The target is bS20, a protein of the small subunit of the bacterial ribosome. The site of interest is almost entirely helical and rich in arginine and lysine, with small or hydrophobic side chains lying among the charges. Everything said here about structures and binding comes from computational prediction, and none of it has been measured.

Target sequence: MAKRIKSGLKRRRQNEVRRNRNRAVRTRVRNAIKVLRAAITSGDAGQVKELLPRTVSVIEGGVRKGVFQRNTASRYKSRLTVQANAVLQPKQS

The starting binder is a helical miniprotein of 63 residues: PSREERVQAILDALLEKYEERGGSKSFSVIKEIVNAVTEKYEDSVEDDEIFEAIDLFFEILNQ

In silico complex, binder last:
Amino acid sequence: MAKRIKSGLKRRRQNEVRRNRNRAVRTRVRNAIKVLRAAITSGDAGQVKELLPRTVSVIEGGVRKGVFQRNTASRYKSRLTVQANAVLQPKQS
Amino acid sequence: PSREERVQAILDALLEKYEERGGSKSFSVIKEIVNAVTEKYEDSVEDDEIFEAIDLFFEILNQ
Repeated sequence: MAKRIKSGLKRRRQNEVRRNRNRAVRTRVRNAIKVLRAAITSGDAGQVKELLPRTVSVIEGGVRKGVFQRNTASRYKSRLTVQANAVLQPKQS
Repeated sequence: PSREERVQAILDALLEKYEERGGSKSFSVIKEIVNAVTEKYEDSVEDDEIFEAIDLFFEILNQ
């Protein structure tokens, strides 16, 4: 088999590279959500206050890069914001 | 395994790790638990399965 890239092999390798970069973006989004959720669960208001805007920005970046669906992102941002506010302002109904 | 079984397996692993850490709800411990457990499953399950298990874990801890 020739070492040089043929049309079919080049396309498959390009797809692998694209998938790996998309995985890295998805991992970043996933980790940001996990860390914020951990802060919310622990009731650490200082961490929640710092992490919430960062997590929202990371989620929005994932949507812009096409790795995270817009509707899914909107649900997560809304849930995370409500949960975070409950820690920051516990009088909320 | 079904989707429900995959979610339950992750949840069970989260709860087991939580008990191993003495039931601490500190941010650093909870962060370690979630990251360590979910990392094992990231290549074998869908992202929303992981997040669902994490949601259930947090709901249990907040009871």

It has no reliably predicted position on the target. Each round mutates the working design, the best one so far, and is compared with it.

## Round 1: K25R and D47A

Carrying K25R and D47A, the binder is predicted to attach less firmly. The first mutation exchanges one positive side chain for another in a loop, and the second removes a negative charge from helix 3. Losing an acid may be unhelpful against so basic a target, but neither design docks reliably enough to show this. Both mutations are dropped.

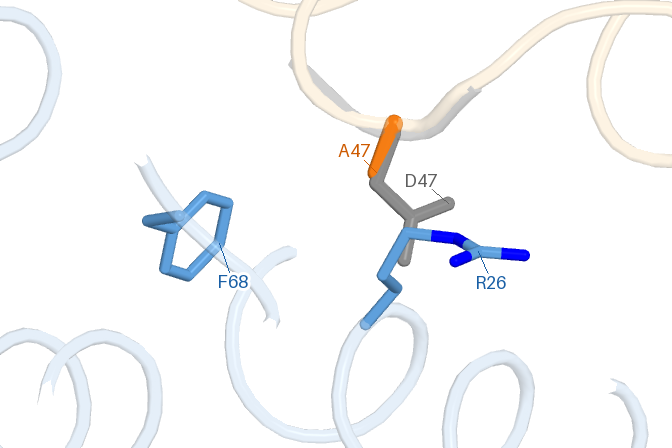
D47A near target R26 and F68, with the earlier binder laid onto the variant's pose; in the close-ups, the old side chain is gray, the new one orange and the target's residues blue. Throughout, dashed lines are the polar contacts of just the one model drawn; the discussion ignores those that don't recur across predictions.

## Round 2: F27M, T38P and D55Q

The variant with F27M, T38P and D55Q underperforms the working design in predicted binding. Helix 2 loses an aromatic ring and gains a proline, which tends to disrupt helices, while helix 3 loses an acid. With the binder's placement still uncertain, no single change can be blamed, and none is kept.

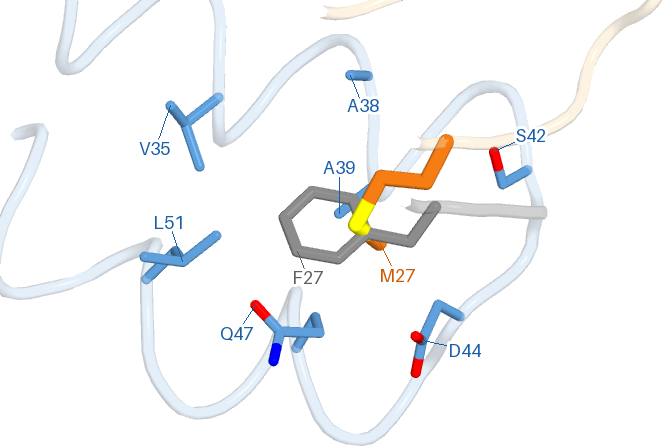
F27M beside target V35, A38, A39, Q47 and L51.

## Round 3: F27L and E42Y

The consequence of F27L and E42Y is that modelled binding worsens. On helix 2, a flat ring gives way to a smaller branched side chain, and an acid to a neutral aromatic one. There are no dependable contacts to explain the result, and the starting sequence stays.

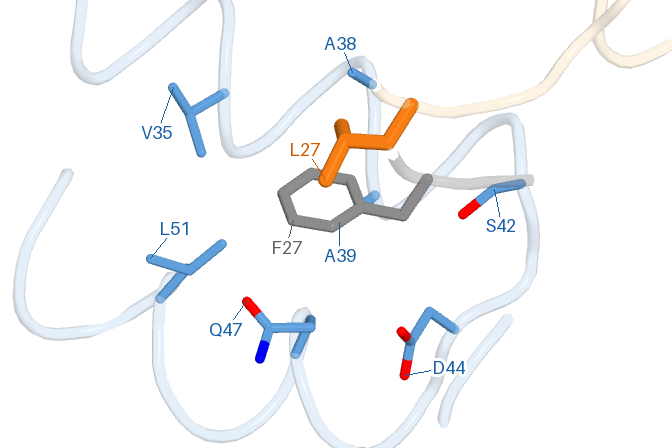
F27L with target V35, A38, A39, Q47 and L51 around it.

## Round 4: E42D and F51E

With E42D and F51E, the binder is expected to hold the target less firmly. E42D shortens an acid on helix 2, and F51E replaces a large hydrophobic group on helix 3 with a charge. The pose remains unresolved, so extra negative charge does not seem to be enough by itself. The pair is discarded.

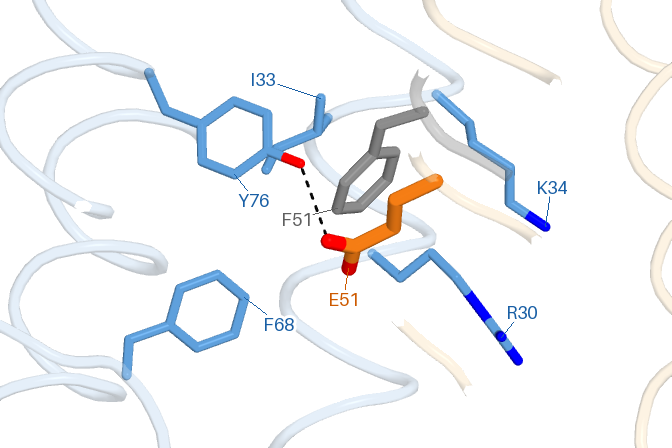
F51E near target R30, I33, K34, F68 and Y76.

## Round 5: I10V

The binder bearing I10V falls short of the working design in computed binding. The mutation trims one carbon from a hydrophobic side chain in helix 1. This might loosen the binder's own core, though no trustworthy complex is available to support the idea. Isoleucine is retained.

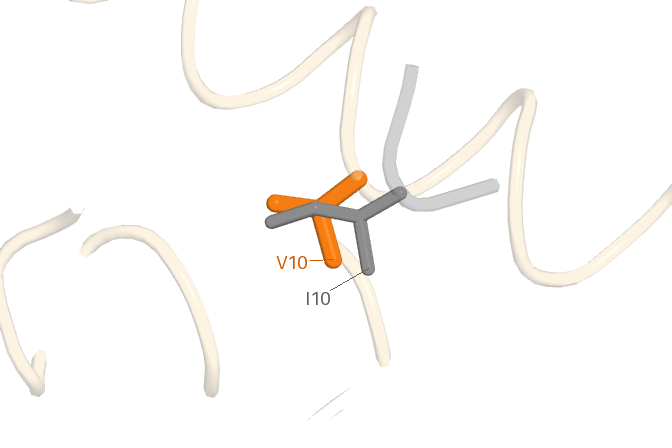
I10V, with no target residue close enough to be drawn.

## Round 6: S26N

For S26N, the prediction is that binding improves. The binder now takes up a credible position on the target, with the new asparagine, in the loop before helix 2, just grazing target S42. So light a contact hardly explains the gain, and the residue may act instead by shaping the loop. S26N enters the working design.

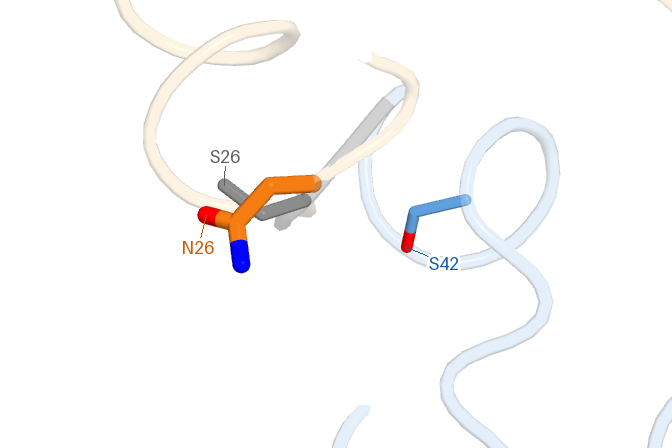
S26N next to target S42.

## Round 7: E42W

Carrying E42W, the binder is predicted to attach much less firmly. In the working design, E42 on helix 2 rests against target R30 and forms salt bridges with target R30 and K34. Tryptophan is bulky and neutral and can make neither bridge, which plausibly explains why the pose becomes uncertain. The glutamate stays.

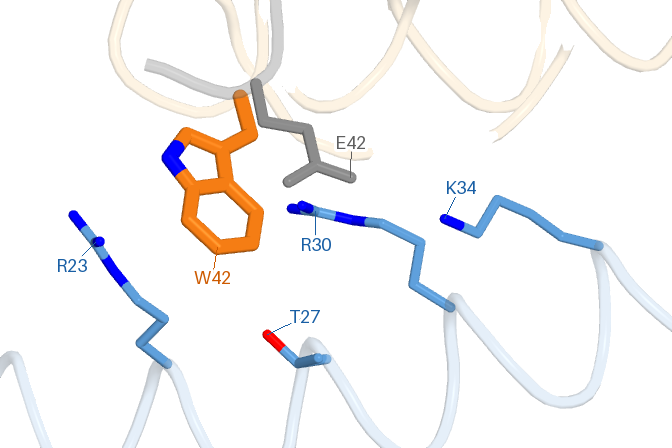
E42W near target R23, T27, R30 and K34.

## Round 8: D47E

The variant with D47E underperforms the working design in modelled binding. Binder D47, on helix 3, forms a salt bridge with target R30. Glutamate keeps the charge but carries it one carbon farther out, and the complex is no longer predicted with confidence. The extra reach may fit poorly in this particular sequence, and the mutation is set aside.

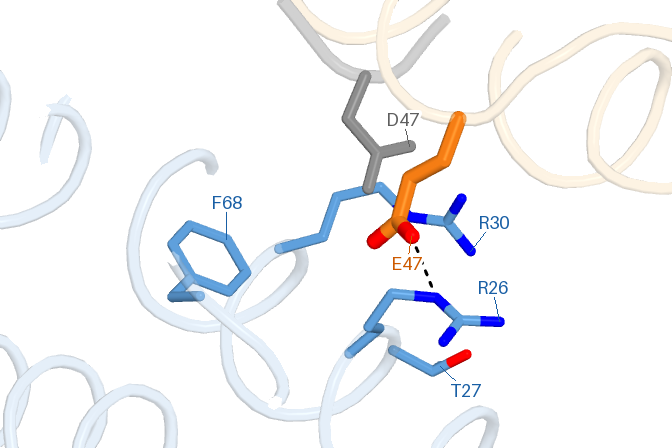
D47E near target R26, T27, R30 and F68.

## Round 9: I30V and T38R

When I30V and T38R are made together, predicted binding worsens sharply. Both lie on helix 2, where binder I30 sits against target A38 and binder T38 hydrogen-bonds to target K34. Valine offers less surface to the alanine, and arginine would put a positive charge beside the lysine. Either could account for the loss of a defined pose, and neither is kept.

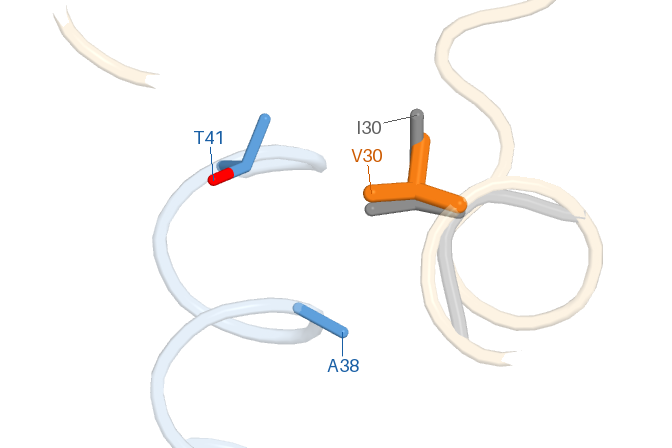
I30V beside target A38 and T41, with the variant laid onto the earlier design's pose.

## Round 10: N35H

With N35H, the binder is expected to attach about as firmly as before. The asparagine on helix 2 only brushes target K34, whereas the histidine ring lies against target N31 and K34. Binder D47 also settles against target R30. The added contact with these polar side chains brings no clear benefit, so the working design keeps its asparagine.

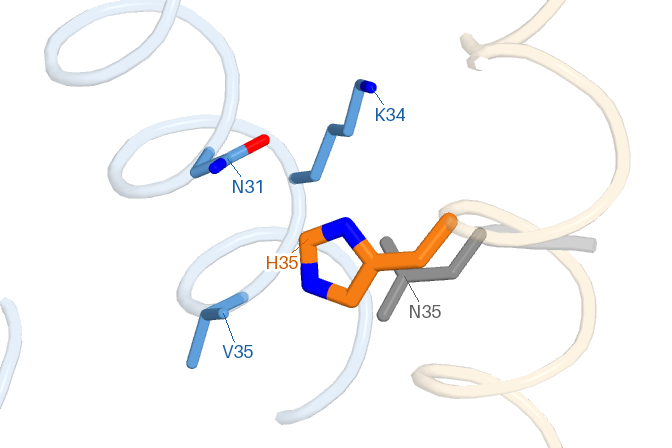
N35H alongside target N31, K34 and V35.

## Round 11: L56E

The binder bearing L56E trails the working design in predicted binding. L56, on helix 3, has no lasting contact with the target, yet the glutamate variant loses its reliable placement. The cause is presumably indirect, perhaps a loss of hydrophobic packing between the binder's own helices. Leucine remains.

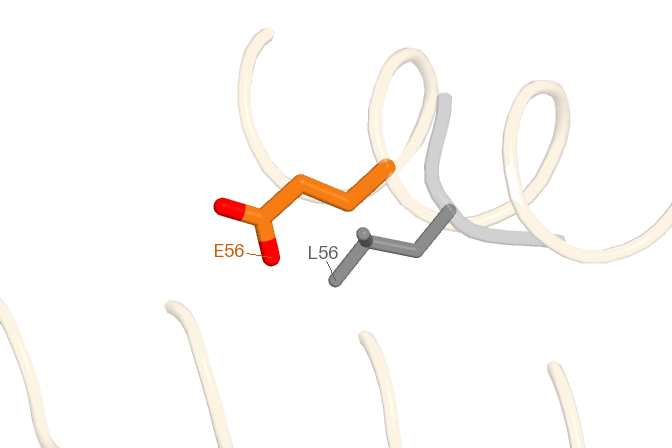
L56E, with no target residue within drawing range.

## Round 12: K17R, I30L and D47E

The combined consequence of K17R, I30L and D47E is that computed binding improves greatly. Position 17, on helix 1, has no consistent target contact with either side chain. At position 30, isoleucine meets only target A38, while leucine, which branches farther from the backbone, spreads across target A38, T41 and S42. Position 47 exchanges its salt bridge with target R30 for a hydrogen bond to target T27. Elsewhere, binder K31 loses its packing against target V35, and binder E42 its bridge to target R30.

The wider reach of leucine is an attractive explanation, but this round does not isolate it. D47E is unfavorable alone in round 8, so it either depends on its companions or is outweighed by them. All three mutations are carried forward.

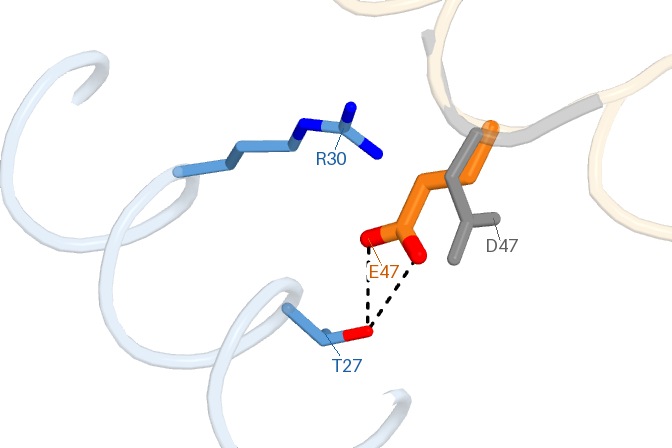
D47E near target T27 and R30, with the earlier binder laid onto the variant's pose.

## Round 13: A9E and L30I

Carrying A9E and L30I, the binder is predicted to attach far less firmly. A9, on helix 1, makes no persistent target contact, whereas L30 covers target A38, T41 and S42. The variant has no dependable pose. This fits a preference for leucine's shape at position 30, although the new charge in helix 1 may also do harm. Both changes are rejected.

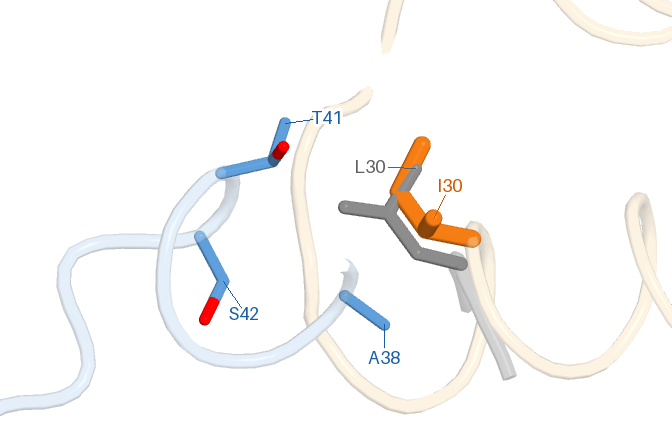
L30I beside target A38, T41 and S42.

## Round 14: K31R and T38D

The variant with K31R and T38D, both on helix 2, greatly underperforms the working design in modelled binding. Binder K31 skims target V35 and A38, while arginine lies more closely against that valine. Binder T38 lightly meets target K34, while aspartate presses on target R30 and forms salt bridges with both of these basic residues. Binder N35 also gains a hydrogen bond to target K34, and binder E47 a salt bridge to target R26.

These contacts look favorable and do not explain the decline. Aspartate is a poor helix former and costly to strip of water, but its effect cannot be separated from that of K31R. The working design is unchanged.

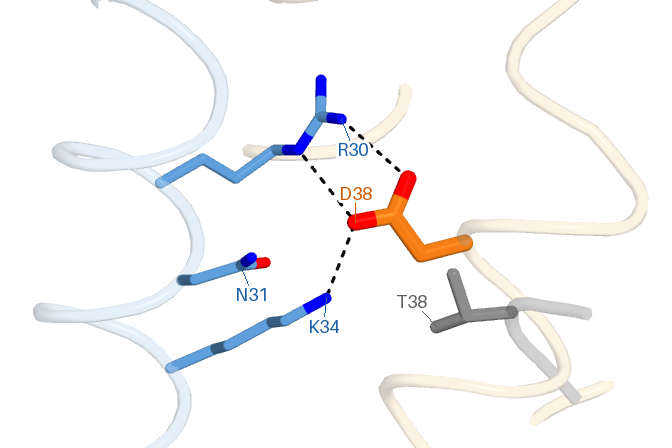
T38D near target R30, N31 and K34.

## Round 15: F27E and E47Y

For F27E with E47Y, the prediction is that binding worsens severely. Binder F27, on helix 2, lies over target V35, A38, A39 and Q47, a mostly nonpolar patch ill suited to a carboxylate. At the other end of the site, tyrosine replaces the acid that hydrogen-bonds to target T27. Either substitution could be why the binder no longer finds a definite position, and both are dropped.

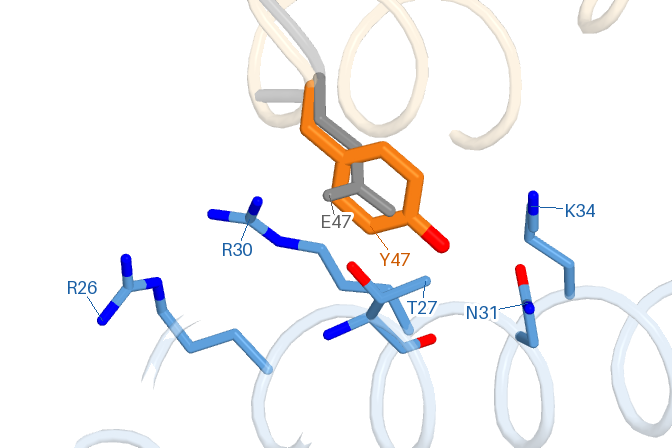
E47Y near target R26, T27, R30, N31 and K34, with the variant laid onto the earlier design's pose.

## Round 16: E19R and E59R

With E19R and E59R, the binder is expected to attach more firmly. Position 19, on helix 1, has no regular contact with the target before or after. On helix 3, E59 forms salt bridges with target R37 and R79, and arginine gives up both while placing a like charge near target R79.

The contacts would suggest the opposite result and leave the gain unexplained. One possibility is that fewer acids ease repulsion within this very acidic binder. Both mutations join the working design.

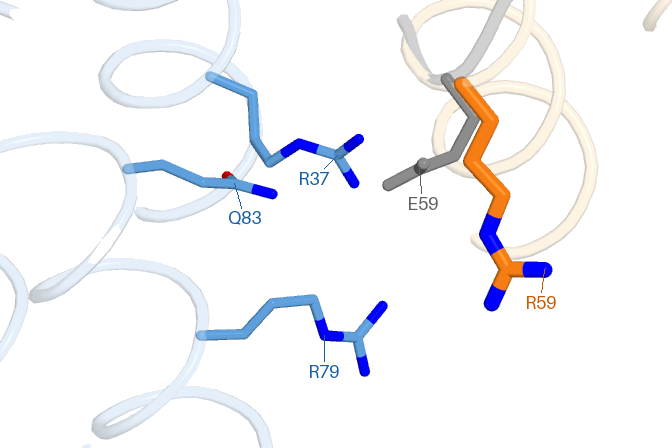
E59R near target R37, R79 and Q83.

## Round 17: F27Y and F51W

The binder bearing F27Y and F51W falls far behind the working design in predicted binding. F27 covers the patch around target V35 and A39, while F51, on helix 3, rests on target R30, I33 and Y76. The mutations add a hydroxyl to one ring and enlarge the other, and the pose becomes unreliable. At least one of the two spots seems to need more than just any aromatic residue, and both phenylalanines stay.

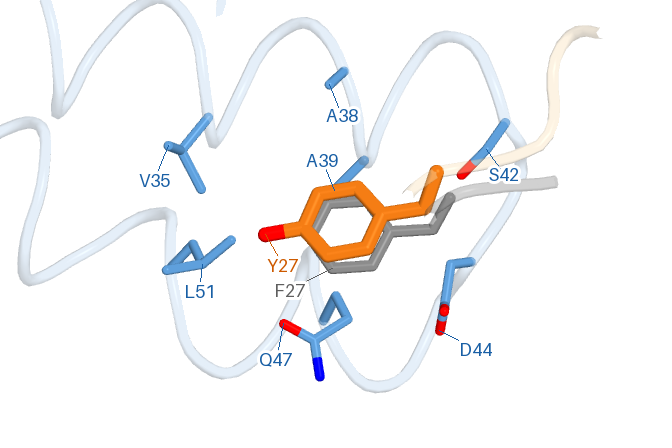
F27Y among target V35, A38, A39, Q47 and L51.

## Round 18: E42K and E46D

The consequence of E42K and E46D is that modelled binding improves. Binder E42 by now has no sustained contact with the target, so, unlike in round 7, replacing it breaks no salt bridge. The lysine makes no steady contact either, nor does either acid at loop position 46. Binder V34 loses its packing against target K34, and binder D55 its bridge to target R79.

Nothing in these contacts accounts for the gain, which may arise within the binder itself. The pair is carried forward.

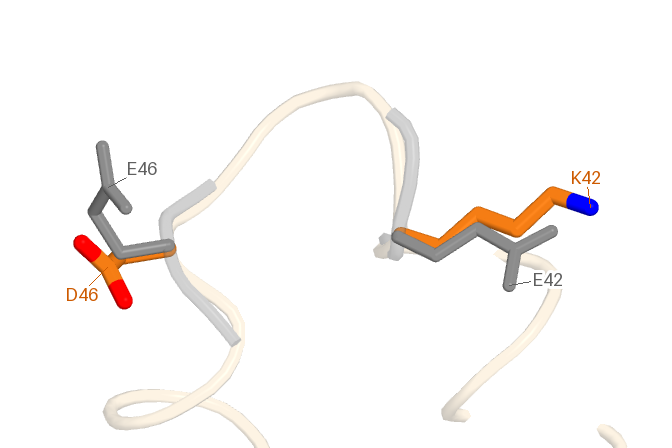
E42K and E46D, with no target residue near enough to be drawn.

## Round 19: A13D

Carrying A13D, the binder is predicted to attach with roughly equal firmness. Neither alanine nor aspartate at this helix 1 position engages the target consistently. Binder D55 regains its salt bridge with target R79, to no clear advantage, and A13D is not adopted.

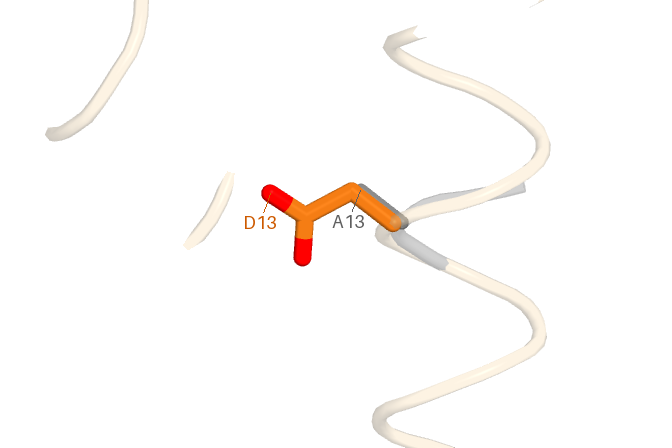
A13D, with no target residue close enough to appear.

## The final design

The best design overall is that of round 18: PSREERVQAILDALLERYRERGGSKNFSVLKEIVNAVTEKYKDSVDEDEIFEAIDLFFRILNQ

It differs from the start by K17R, E19R, S26N, I30L, E42K, E46D, D47E and E59R. Its interface is modelled with confidence, and it is predicted to bind far better than the starting sequence.

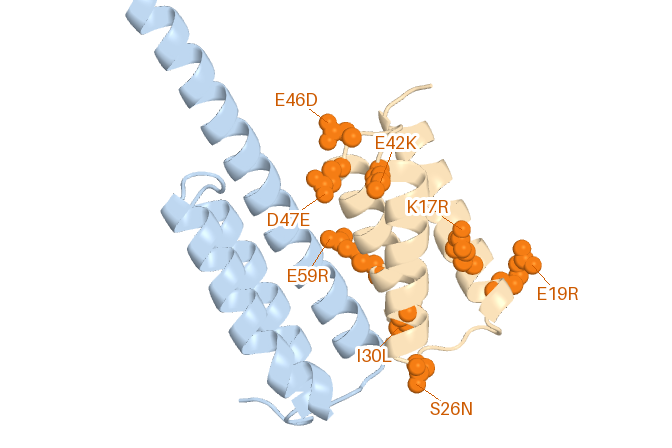
The whole final complex, with the target pale blue, the binder pale orange and the side chains that differ from the start as orange spheres.

## What the target asks of a binder

The predictions favor hydrophobic side chains presented by binder helices 2 and 3. Phenylalanine at position 27 covers target V35, A38, A39, Q47 and L51, and leucine at 30 spans target A38, T41 and S42. Phenylalanine at 51 meets target R30, I33 and Y76. Every variant that replaces one of these three residues has weaker predicted binding, though always in company with other mutations. Three unmutated residues extend the surface: I54 against target K34, F58 against target R37, A38 and T41, and L61 against target T41.

Polar groups complete the modelled interface. Binder T38 hydrogen-bonds to target K34, and binder N62 to target T41. Binder E47 pairs with target T27 and R30, and binder D55 with target R37. The predictions favor a small, neutral hydroxyl side chain at 38 and an acid at 47, whose best length may depend on the rest of the sequence. They also favor asparagine over serine at loop position 26.

The predictions argue against charge or altered ring size at the phenylalanine positions, and against trimming or charging hydrophobic residues such as binder I10 and L56, which may support the fold. They give no support to adding acids simply because the target is basic: new salt bridges can accompany weaker modelled binding, and lost ones stronger. What they favor most consistently is keeping the well-fitted hydrophobic surface, with a few polar partners around it.